Nanobody substitutions against elongation factor 1-beta

The target is elongation factor 1-beta from a Euryarchaeota archaeon.

Target sequence: MGKVAVSFRIMPEDVEVDLGAVQRLIRESLGGKVKKLEVKPIAFGLKAVEAIVVVDDASGEMERVEAALGQIPGVGGVEAVEVTLL

Starting nanobody, numbered sequentially along the chain: QVQLQESGGGLVQAGDSLRLSCAASGRTDSIRTMGWFRQAPGKEREFVAGISWKRDITHYADFVKGRFTISRDNVKNTVYLQMNSLKPEDTAVYYCAALAREIIGGLKYMNYYWGQGTQVTVSS

Predicted structure:
């Protein structure tokens, strides 16, 4: 049982969502598990937050993190786009 | 489960105007943003304009430079693109697109939906 790095794509619910606030809430919720946060353009004039989060591979932690990210105000969708063994 | 139907394309001369329409049907309550993309022959599809479904916040690509205006009618579930001062380089297939939220197993997803496209041709 090891750790994995998961790249999440976190999409705002609408174009007016403050992604700075979303990034702060991600850090507050996940703390040291967050290794990288970056805002990237996508479509429709929207931007998304890409987050690299380290979790335990076999504990259900990835699913709990995914759900927690979806509960952040302003988040419209969460997708795990890459999983890398560490 | 969103269907999009474009209309209003055609052949016009440089300097003319056209208005495109896109009617949404199906699960329209799930839509968060709608907009327009275009694709010229041999080029990649590019963003043109977008509008938020509830708050009328608009975004435009830089090449628009005030020539195009996006608007919507939530009663009709329709988005419009008013294109003024058309140039030959605006010739493309214009696609309506929507970004809709789904919740599956308690998790949030955003899905993209596309229309079939409407041709706009601007002759010099």
């Amino acid at each position: 049982m090891g750790k994995v790095a998961v790249s999440f794509r976190i999409m705002p619910e609408d174009v007016e969502v403050d992604l700075g606030a979303v990034q702060r809430l991600i850090r507050e919720s996940l703390g040291g598990k967050v290794k990288k946060l970056e805002v990237k353009p996508i479509a429709f004039g929207l931007k998304a937050v890409e987050a690299i989060v380290v979790v335990d591979d076999a504990s259900g932690e990835m699913e709990r993190v995914e759900a927690a990210l979806g509960q952040i105000p302003g988040v419209g969708g969460v997708e795990a786009v890459e999983v890398t063994l560490l | 489960q969103v269907q999009l139907q474009e209309s209003g394309g055609g052949l016009v001369q440089a300097g003319d105007s056209l208005r495109l329409s896109c009617a949404a049907s199906g699960r329209t309550d799930s839509i968060r943003t709608m907009g327009w993309f275009r694709q010229a022959p041999g080029k990649e599809r590019e963003f043109v304009a977008g509008i938020s479904w509830k708050r009328d916040i608009t975004h435009y690509a830089d090449f628009v430079k005030g020539r195009f205006t996006i608007s919507r009618d939530n009663v009709k579930n329709t988005v419009y693109l008013q294109m003024n001062s058309l140039k030959p380089e605006d010739t493309a297939v214009y696609y309506c697109a929507a970004l809709a939220r789904e919740i599956i197993g308690g998790l949030k997803y955003m899905n993209y939906y596309w229309g079939q496209g409407t041709q706009v041709t601007v002759s010099s």

All structures here are computed, so every effect on binding is a prediction rather than a measurement.

1. The binder takes T33->L in CDR1 and Y109->R in CDR3. T33 rests against target F44, while Y109 only grazes target E66 and G76 to V78. The variant scores above the starting design and becomes the reference. L33 reaches target L46 as well as F44, and R109 forms a salt bridge with E66 and a hydrogen bond to the V78 backbone. Either gain could outweigh the lost salt bridge between binder R32 and target E13.

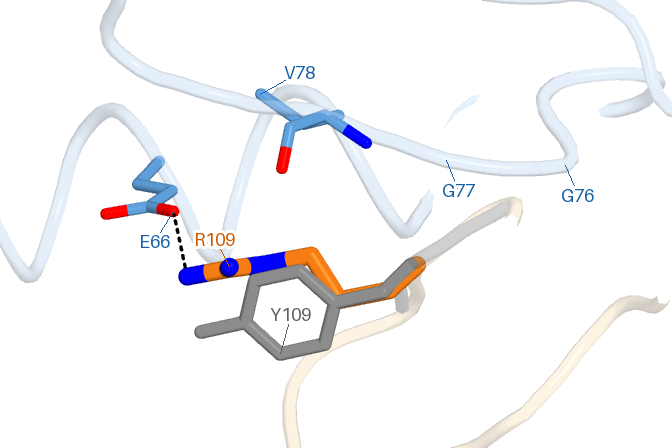
Y109->R beside target E66, G76, G77 and V78, with the old side chain gray, the new one orange and target residues blue. Here and below, any dashes link polar atoms that lie close in one sampled model; some don't hold up in repeat predictions, and the text doesn't count them.

2. A97->M lengthens a CDR3 residue that lightly brushes target F44. This is predicted to be deleterious, and A97 stays. Methionine does contact F44, but binder L99 and Y112 lose their hold on that ring, so it probably crowds out useful neighbours.

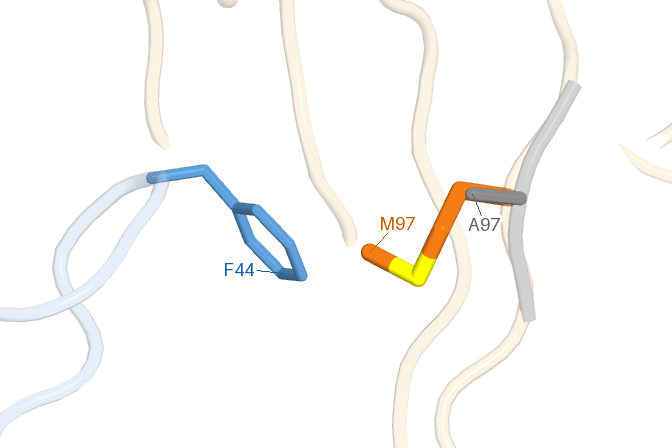
A97->M next to target F44.

3. In CDR2, S52->N replaces a serine at the edge of target D14. The variant scores below the reference and is dropped. N52 gains a hydrogen bond to D14, so the contacts do not explain the decline.

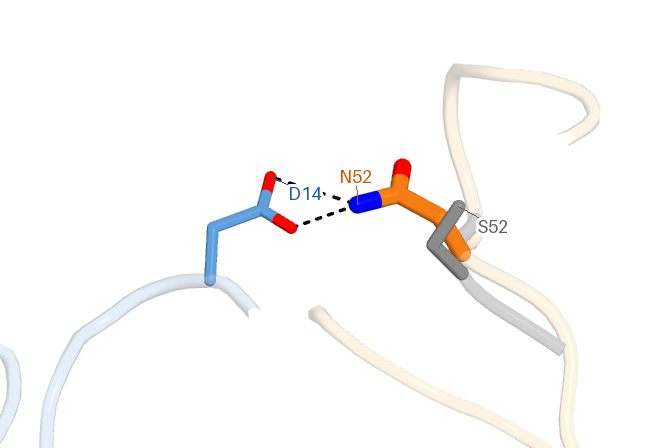
S52->N next to target D14.

4. L33->F is paired with H59->Y in CDR2. The leucine lies against target F44 and L46, the histidine against F44 and G45. The modelled interface improves, making this the reference. F33 keeps the leucine's partners and adds target E13, D14 and V15, while Y59 hydrogen-bonds to the F44 backbone and contacts G45 and L46. The broad ring at 33 may help by spanning two target loops, though both substitutions could contribute.

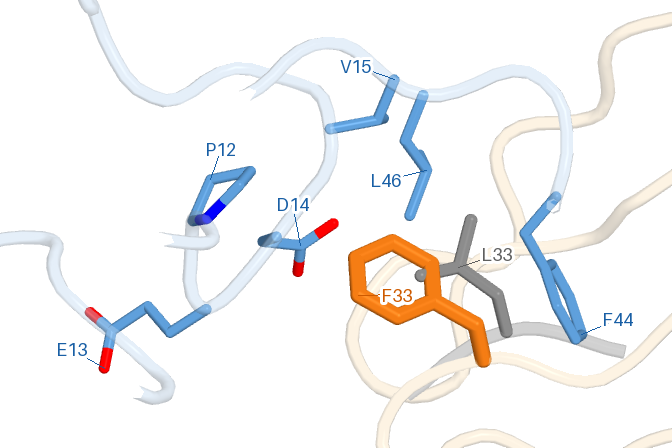
L33->F among target P12, E13, D14, V15, F44 and L46.

5. A97->V and L99->D alter CDR3 where A97 touches target F44 and L99 touches both M11 and F44. The variant scores far below the reference, and neither is kept. Both new residues meet F44, but D99 loses M11, and binder F33 loses target E13 and V15. Placing a carboxylate against a hydrophobic patch is likely costly, and valine may add crowding.

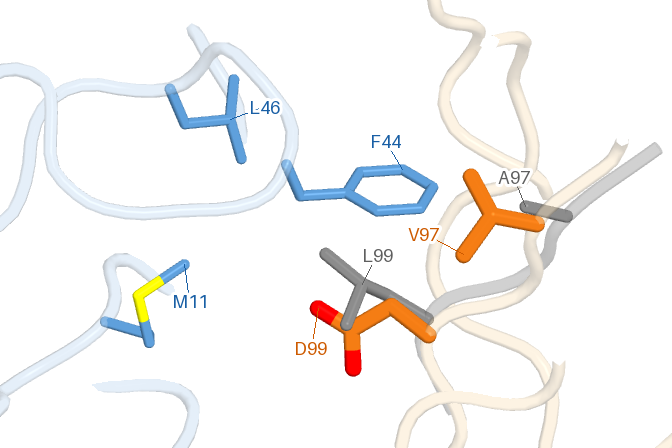
L99->D and A97->V with target M11, F44 and L46.

6. G35->Y in CDR1 comes with R109->K. G35 hardly meets target F44, and R109 bonds to target E66 and the V78 backbone. The modelled interface deteriorates sharply, so the reference stands. Lysine preserves both interactions, which casts suspicion on the tyrosine. Y35 reaches target A43, while binder F33 loses F44 and Y59 loses its backbone hydrogen bond, as if the added bulk disrupts the pocket.

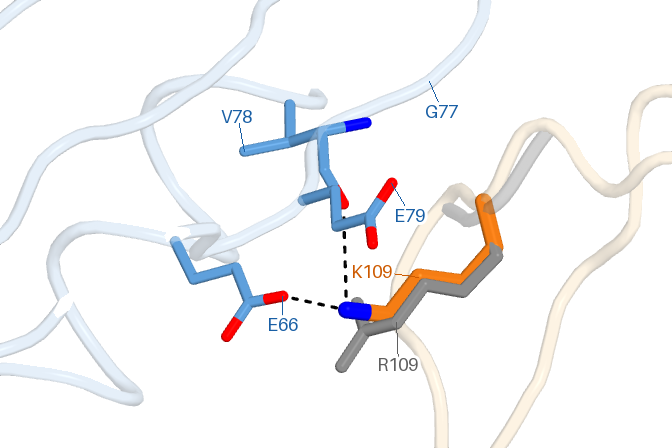
R109->K beside target E66, G77, V78 and E79.

7. R55->Y replaces a CDR2 arginine that lies along target E16 and forms a salt bridge with it. The substitution is predicted to be deleterious and is discarded. Y55 contacts target D14 and hydrogen-bonds to E16, but binder I57 loses target V15 and F33 loses E13. A rigid ring may fit this acidic loop poorly, in addition to giving up the charge pair.

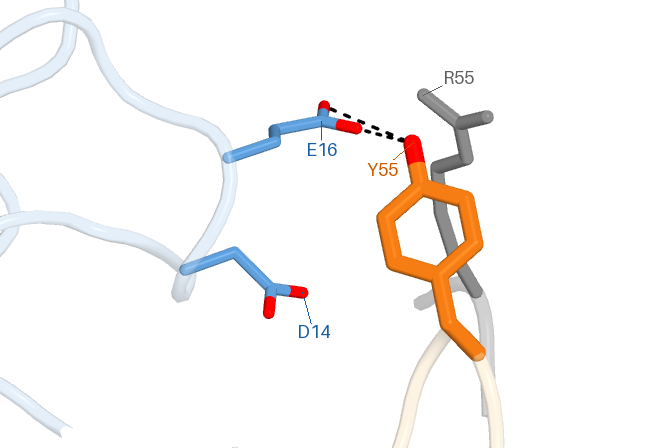
R55->Y with target D14 and E16.

8. R101->T and K108->D both sit in CDR3. R101 pairs with target E13 and touches G76. K108 hydrogen-bonds to the backbone of target G70 and V75, lies over G70 and G76, and pairs its own backbone with V78. The pair scores far below the reference and is rejected. Neither new residue holds a stable contact, and binder R109 loses its bond to V78. Aspartate's short side chain cannot donate hydrogen bonds to carbonyls as lysine does, a plausible cause, though threonine may share the blame.

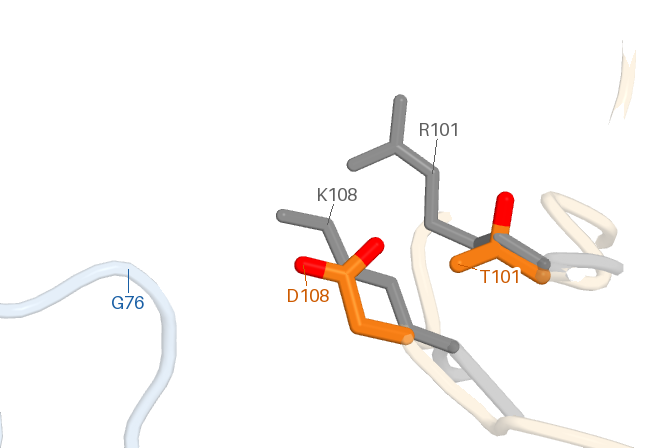
K108->D and R101->T near target G76, with the old binder laid onto the new pose.

9. L99->M and L107->Y exchange two CDR3 leucines, the first against target M11 and F44, the second against helical E66 and A67. The modelled interface deteriorates, and both leucines stay. Y107 adds target E63, while M99 trades M11 for L46, and binder Y59 loses its hydrogen bond to F44. Those losses may outweigh the wider helix contact.

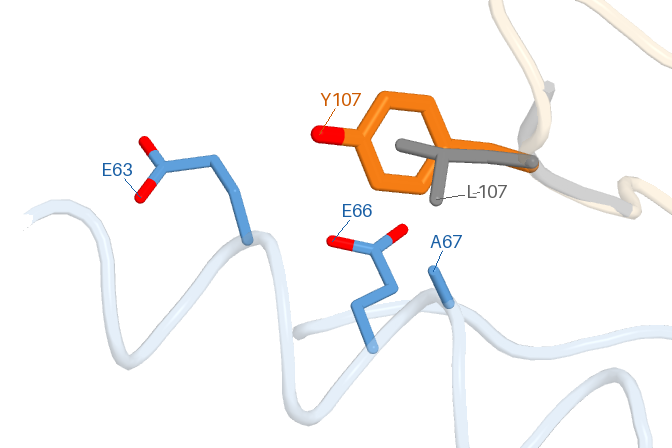
L107->Y against target E63, E66 and A67.

10. Y59->H accompanies R101->Q. Y59 bonds to the target F44 backbone and touches G45 and L46, while R101 engages target E13 and G76. The combination is predicted to be neutral, leaving the reference unchanged. H59 touches F44 and G45 without the hydrogen bond, and Q101 trades the salt bridge for a hydrogen bond to the G76 backbone. The effects could be small, or they could cancel.

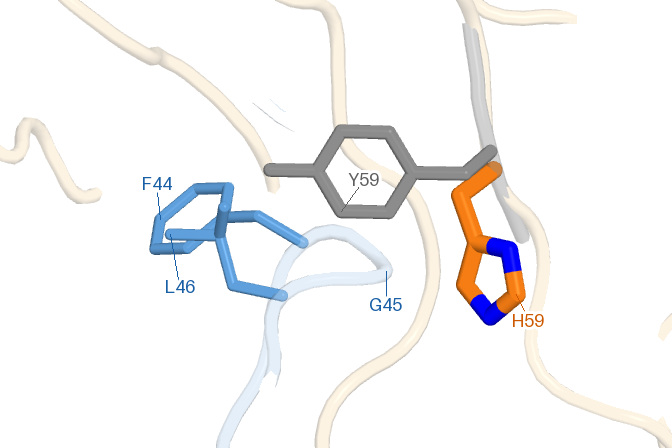
Y59->H beside target F44, G45 and L46.

11. A97->V, at the alanine touching target F44, is combined with K108->Q, at the lysine holding target G70, V75, G76 and V78. This scores far below the reference and is set aside. V97 still meets F44, and Q108 keeps most of the lysine's interactions but loses the V75 hydrogen bond and the close fit over G70. A charged amine may suit those carbonyls better, but crowding by valine could also be responsible.

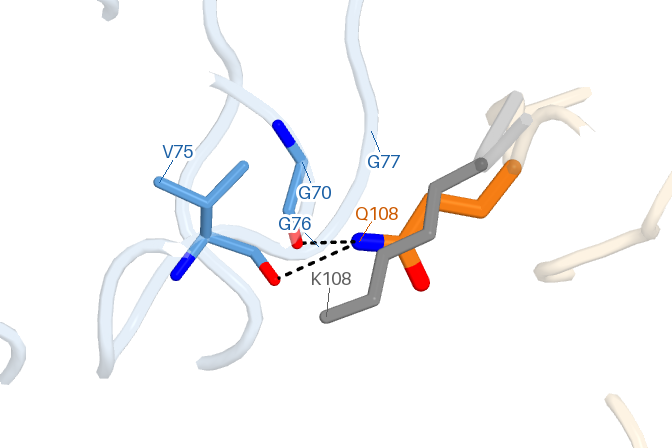
K108->Q with target G70, V75, G76 and G77.

12. S52->A removes a hydroxyl that, in the current reference, hydrogen-bonds to target D14. The variant scores level with the reference, which keeps its serine. A52 rests against target V15 instead, suggesting that small size matters more here than the bond to D14.

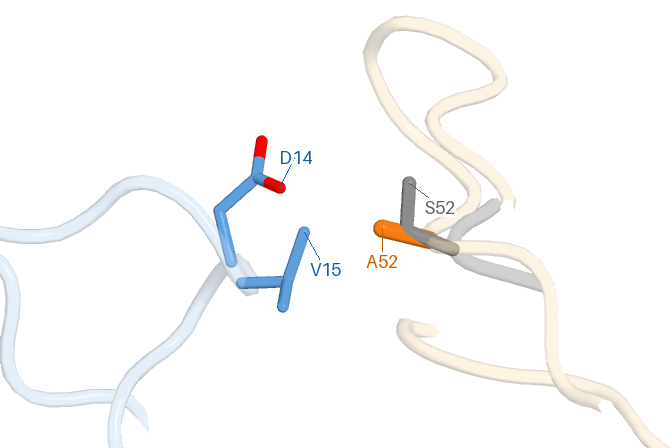
S52->A between target D14 and V15.

13. R101->Q is made alone, replacing the arginine that pairs with target E13 and touches G76. It is predicted to be beneficial and joins the reference. Q101 hydrogen-bonds to the G76 backbone, which may be worth more than a salt bridge that competes with water. This also suggests that Y59->H cancels a gain in variant 10, favoring tyrosine there.

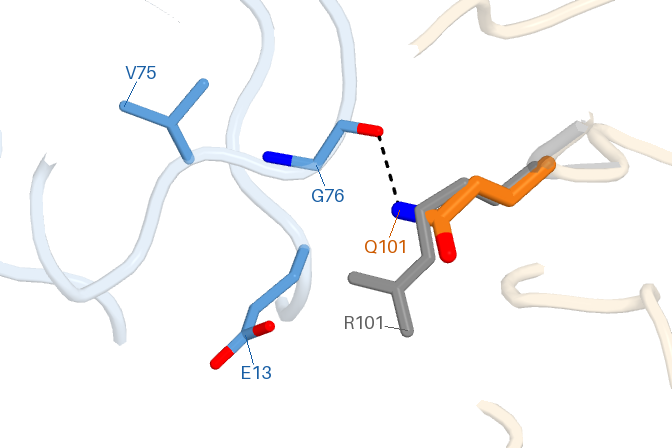
R101->Q with target E13, V75 and G76.

14. S52->K is joined by Y112->I in CDR3. The serine bonds to target D14, and the tyrosine covers target A43 and F44. The modelled interface deteriorates markedly, and neither carries forward. K52 forms salt bridges with target D14 and E16, but I112 has no lasting contact, and binder F33 loses target E13 and V15. Lost aromatic cover of F44, crowding by lysine, or both probably outweigh the new charge pairs.

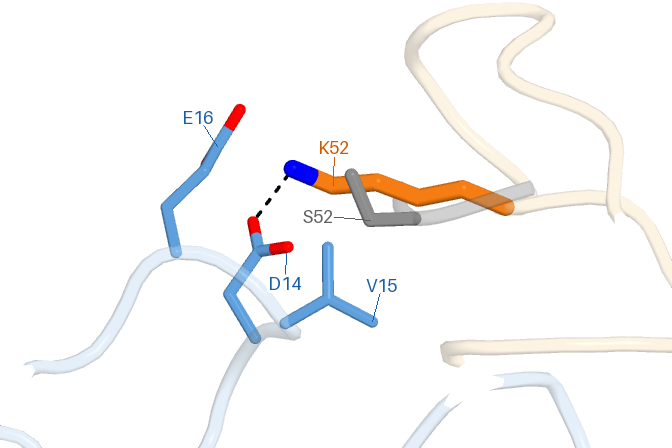
S52->K beside target D14, V15 and E16.

15. G35->N and S52->T enlarge the glycine skirting target F44 and the serine bonded to target D14. The variant scores far below the reference and is dropped. T52 touches target V15, and N35 contacts F44 and hydrogen-bonds to its backbone. Yet binder F33 loses F44 and Y59 loses its hydrogen bond, just as in variant 6. The repetition suggests that a side chain at 35 displaces better contacts, although threonine is not cleared.

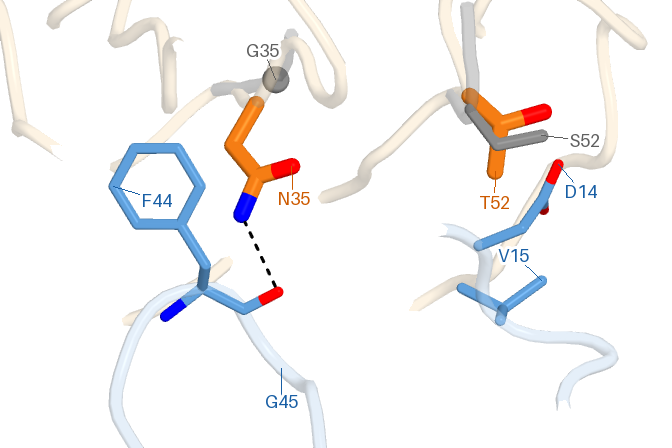
S52->T and G35->N with target D14, V15, F44 and G45.

16. R55->S and L99->I replace the arginine paired with target E16 and the leucine against target M11 and F44. The modelled interface improves, and both enter the reference. S55 hydrogen-bonds to target D14 through its side chain and backbone, binder S52 now contacts target V15 and bonds to its backbone, and I99 retains M11 and F44. A smaller residue at 55 may let CDR2 settle closer, though the isoleucine could contribute too.

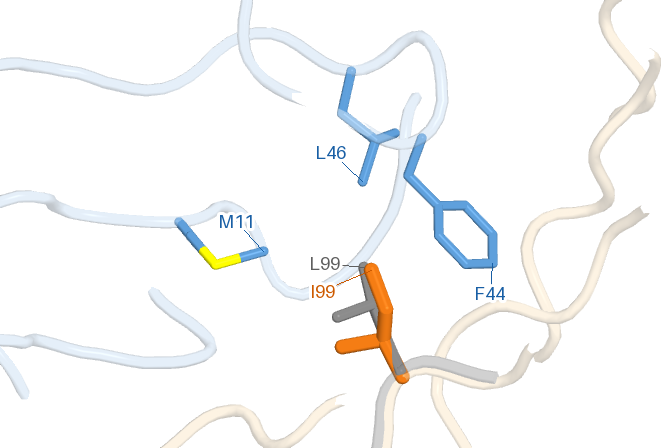
L99->I against target M11, F44 and L46.

Variant 16 is the best design overall and scores far above the start, with a confidently predicted interface. It carries T33->F, R55->S, H59->Y, L99->I, R101->Q and Y109->R.

Final sequence: QVQLQESGGGLVQAGDSLRLSCAASGRTDSIRFMGWFRQAPGKEREFVAGISWKSDITYYADFVKGRFTISRDNVKNTVYLQMNSLKPEDTAVYYCAAIAQEIIGGLKRMNYYWGQGTQVTVSS

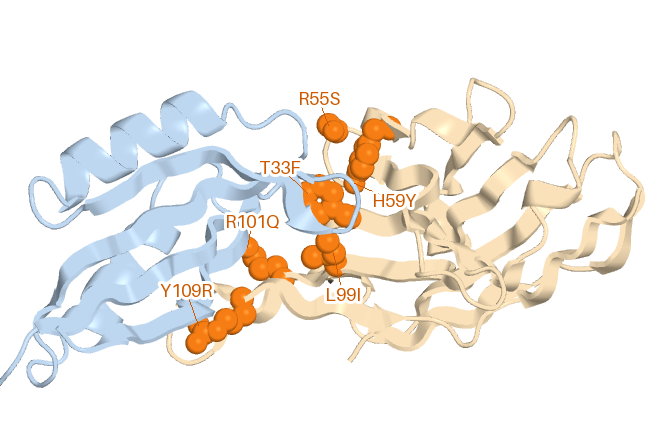
The final complex, with the target pale blue, the binder pale orange and side chains that differ from the start as orange spheres.

The predictions favor a hydrophobic pocket around target F44, lined by binder F33, F37, F47, A97, I99 and Y112. They favor leucine or isoleucine at 99, reaching target M11 alongside binder M110, and tyrosine at 59 to bond with the F44 backbone. Binder G35 and A97 appear best left small: every variant enlarging them scores lower, though only A97->M is tested alone.

At the target's acidic E13 to E16 loop, the models prefer serine or alanine at binder 52 and accommodate serine at 55, with K54 pairing with E13. Across target E66 to V78, they favor binder Q101 and K108 for backbone hydrogen bonds, L107 against the helix, and a positive residue at 109 facing E66. Avoid bulk that crowds F44, aspartate at 99 or 108, and removal of the ring at 112, bearing in mind that much of this evidence comes from paired substitutions. An added hydrogen bond or salt bridge does not by itself predict a better binder, especially when neighbouring contacts are lost.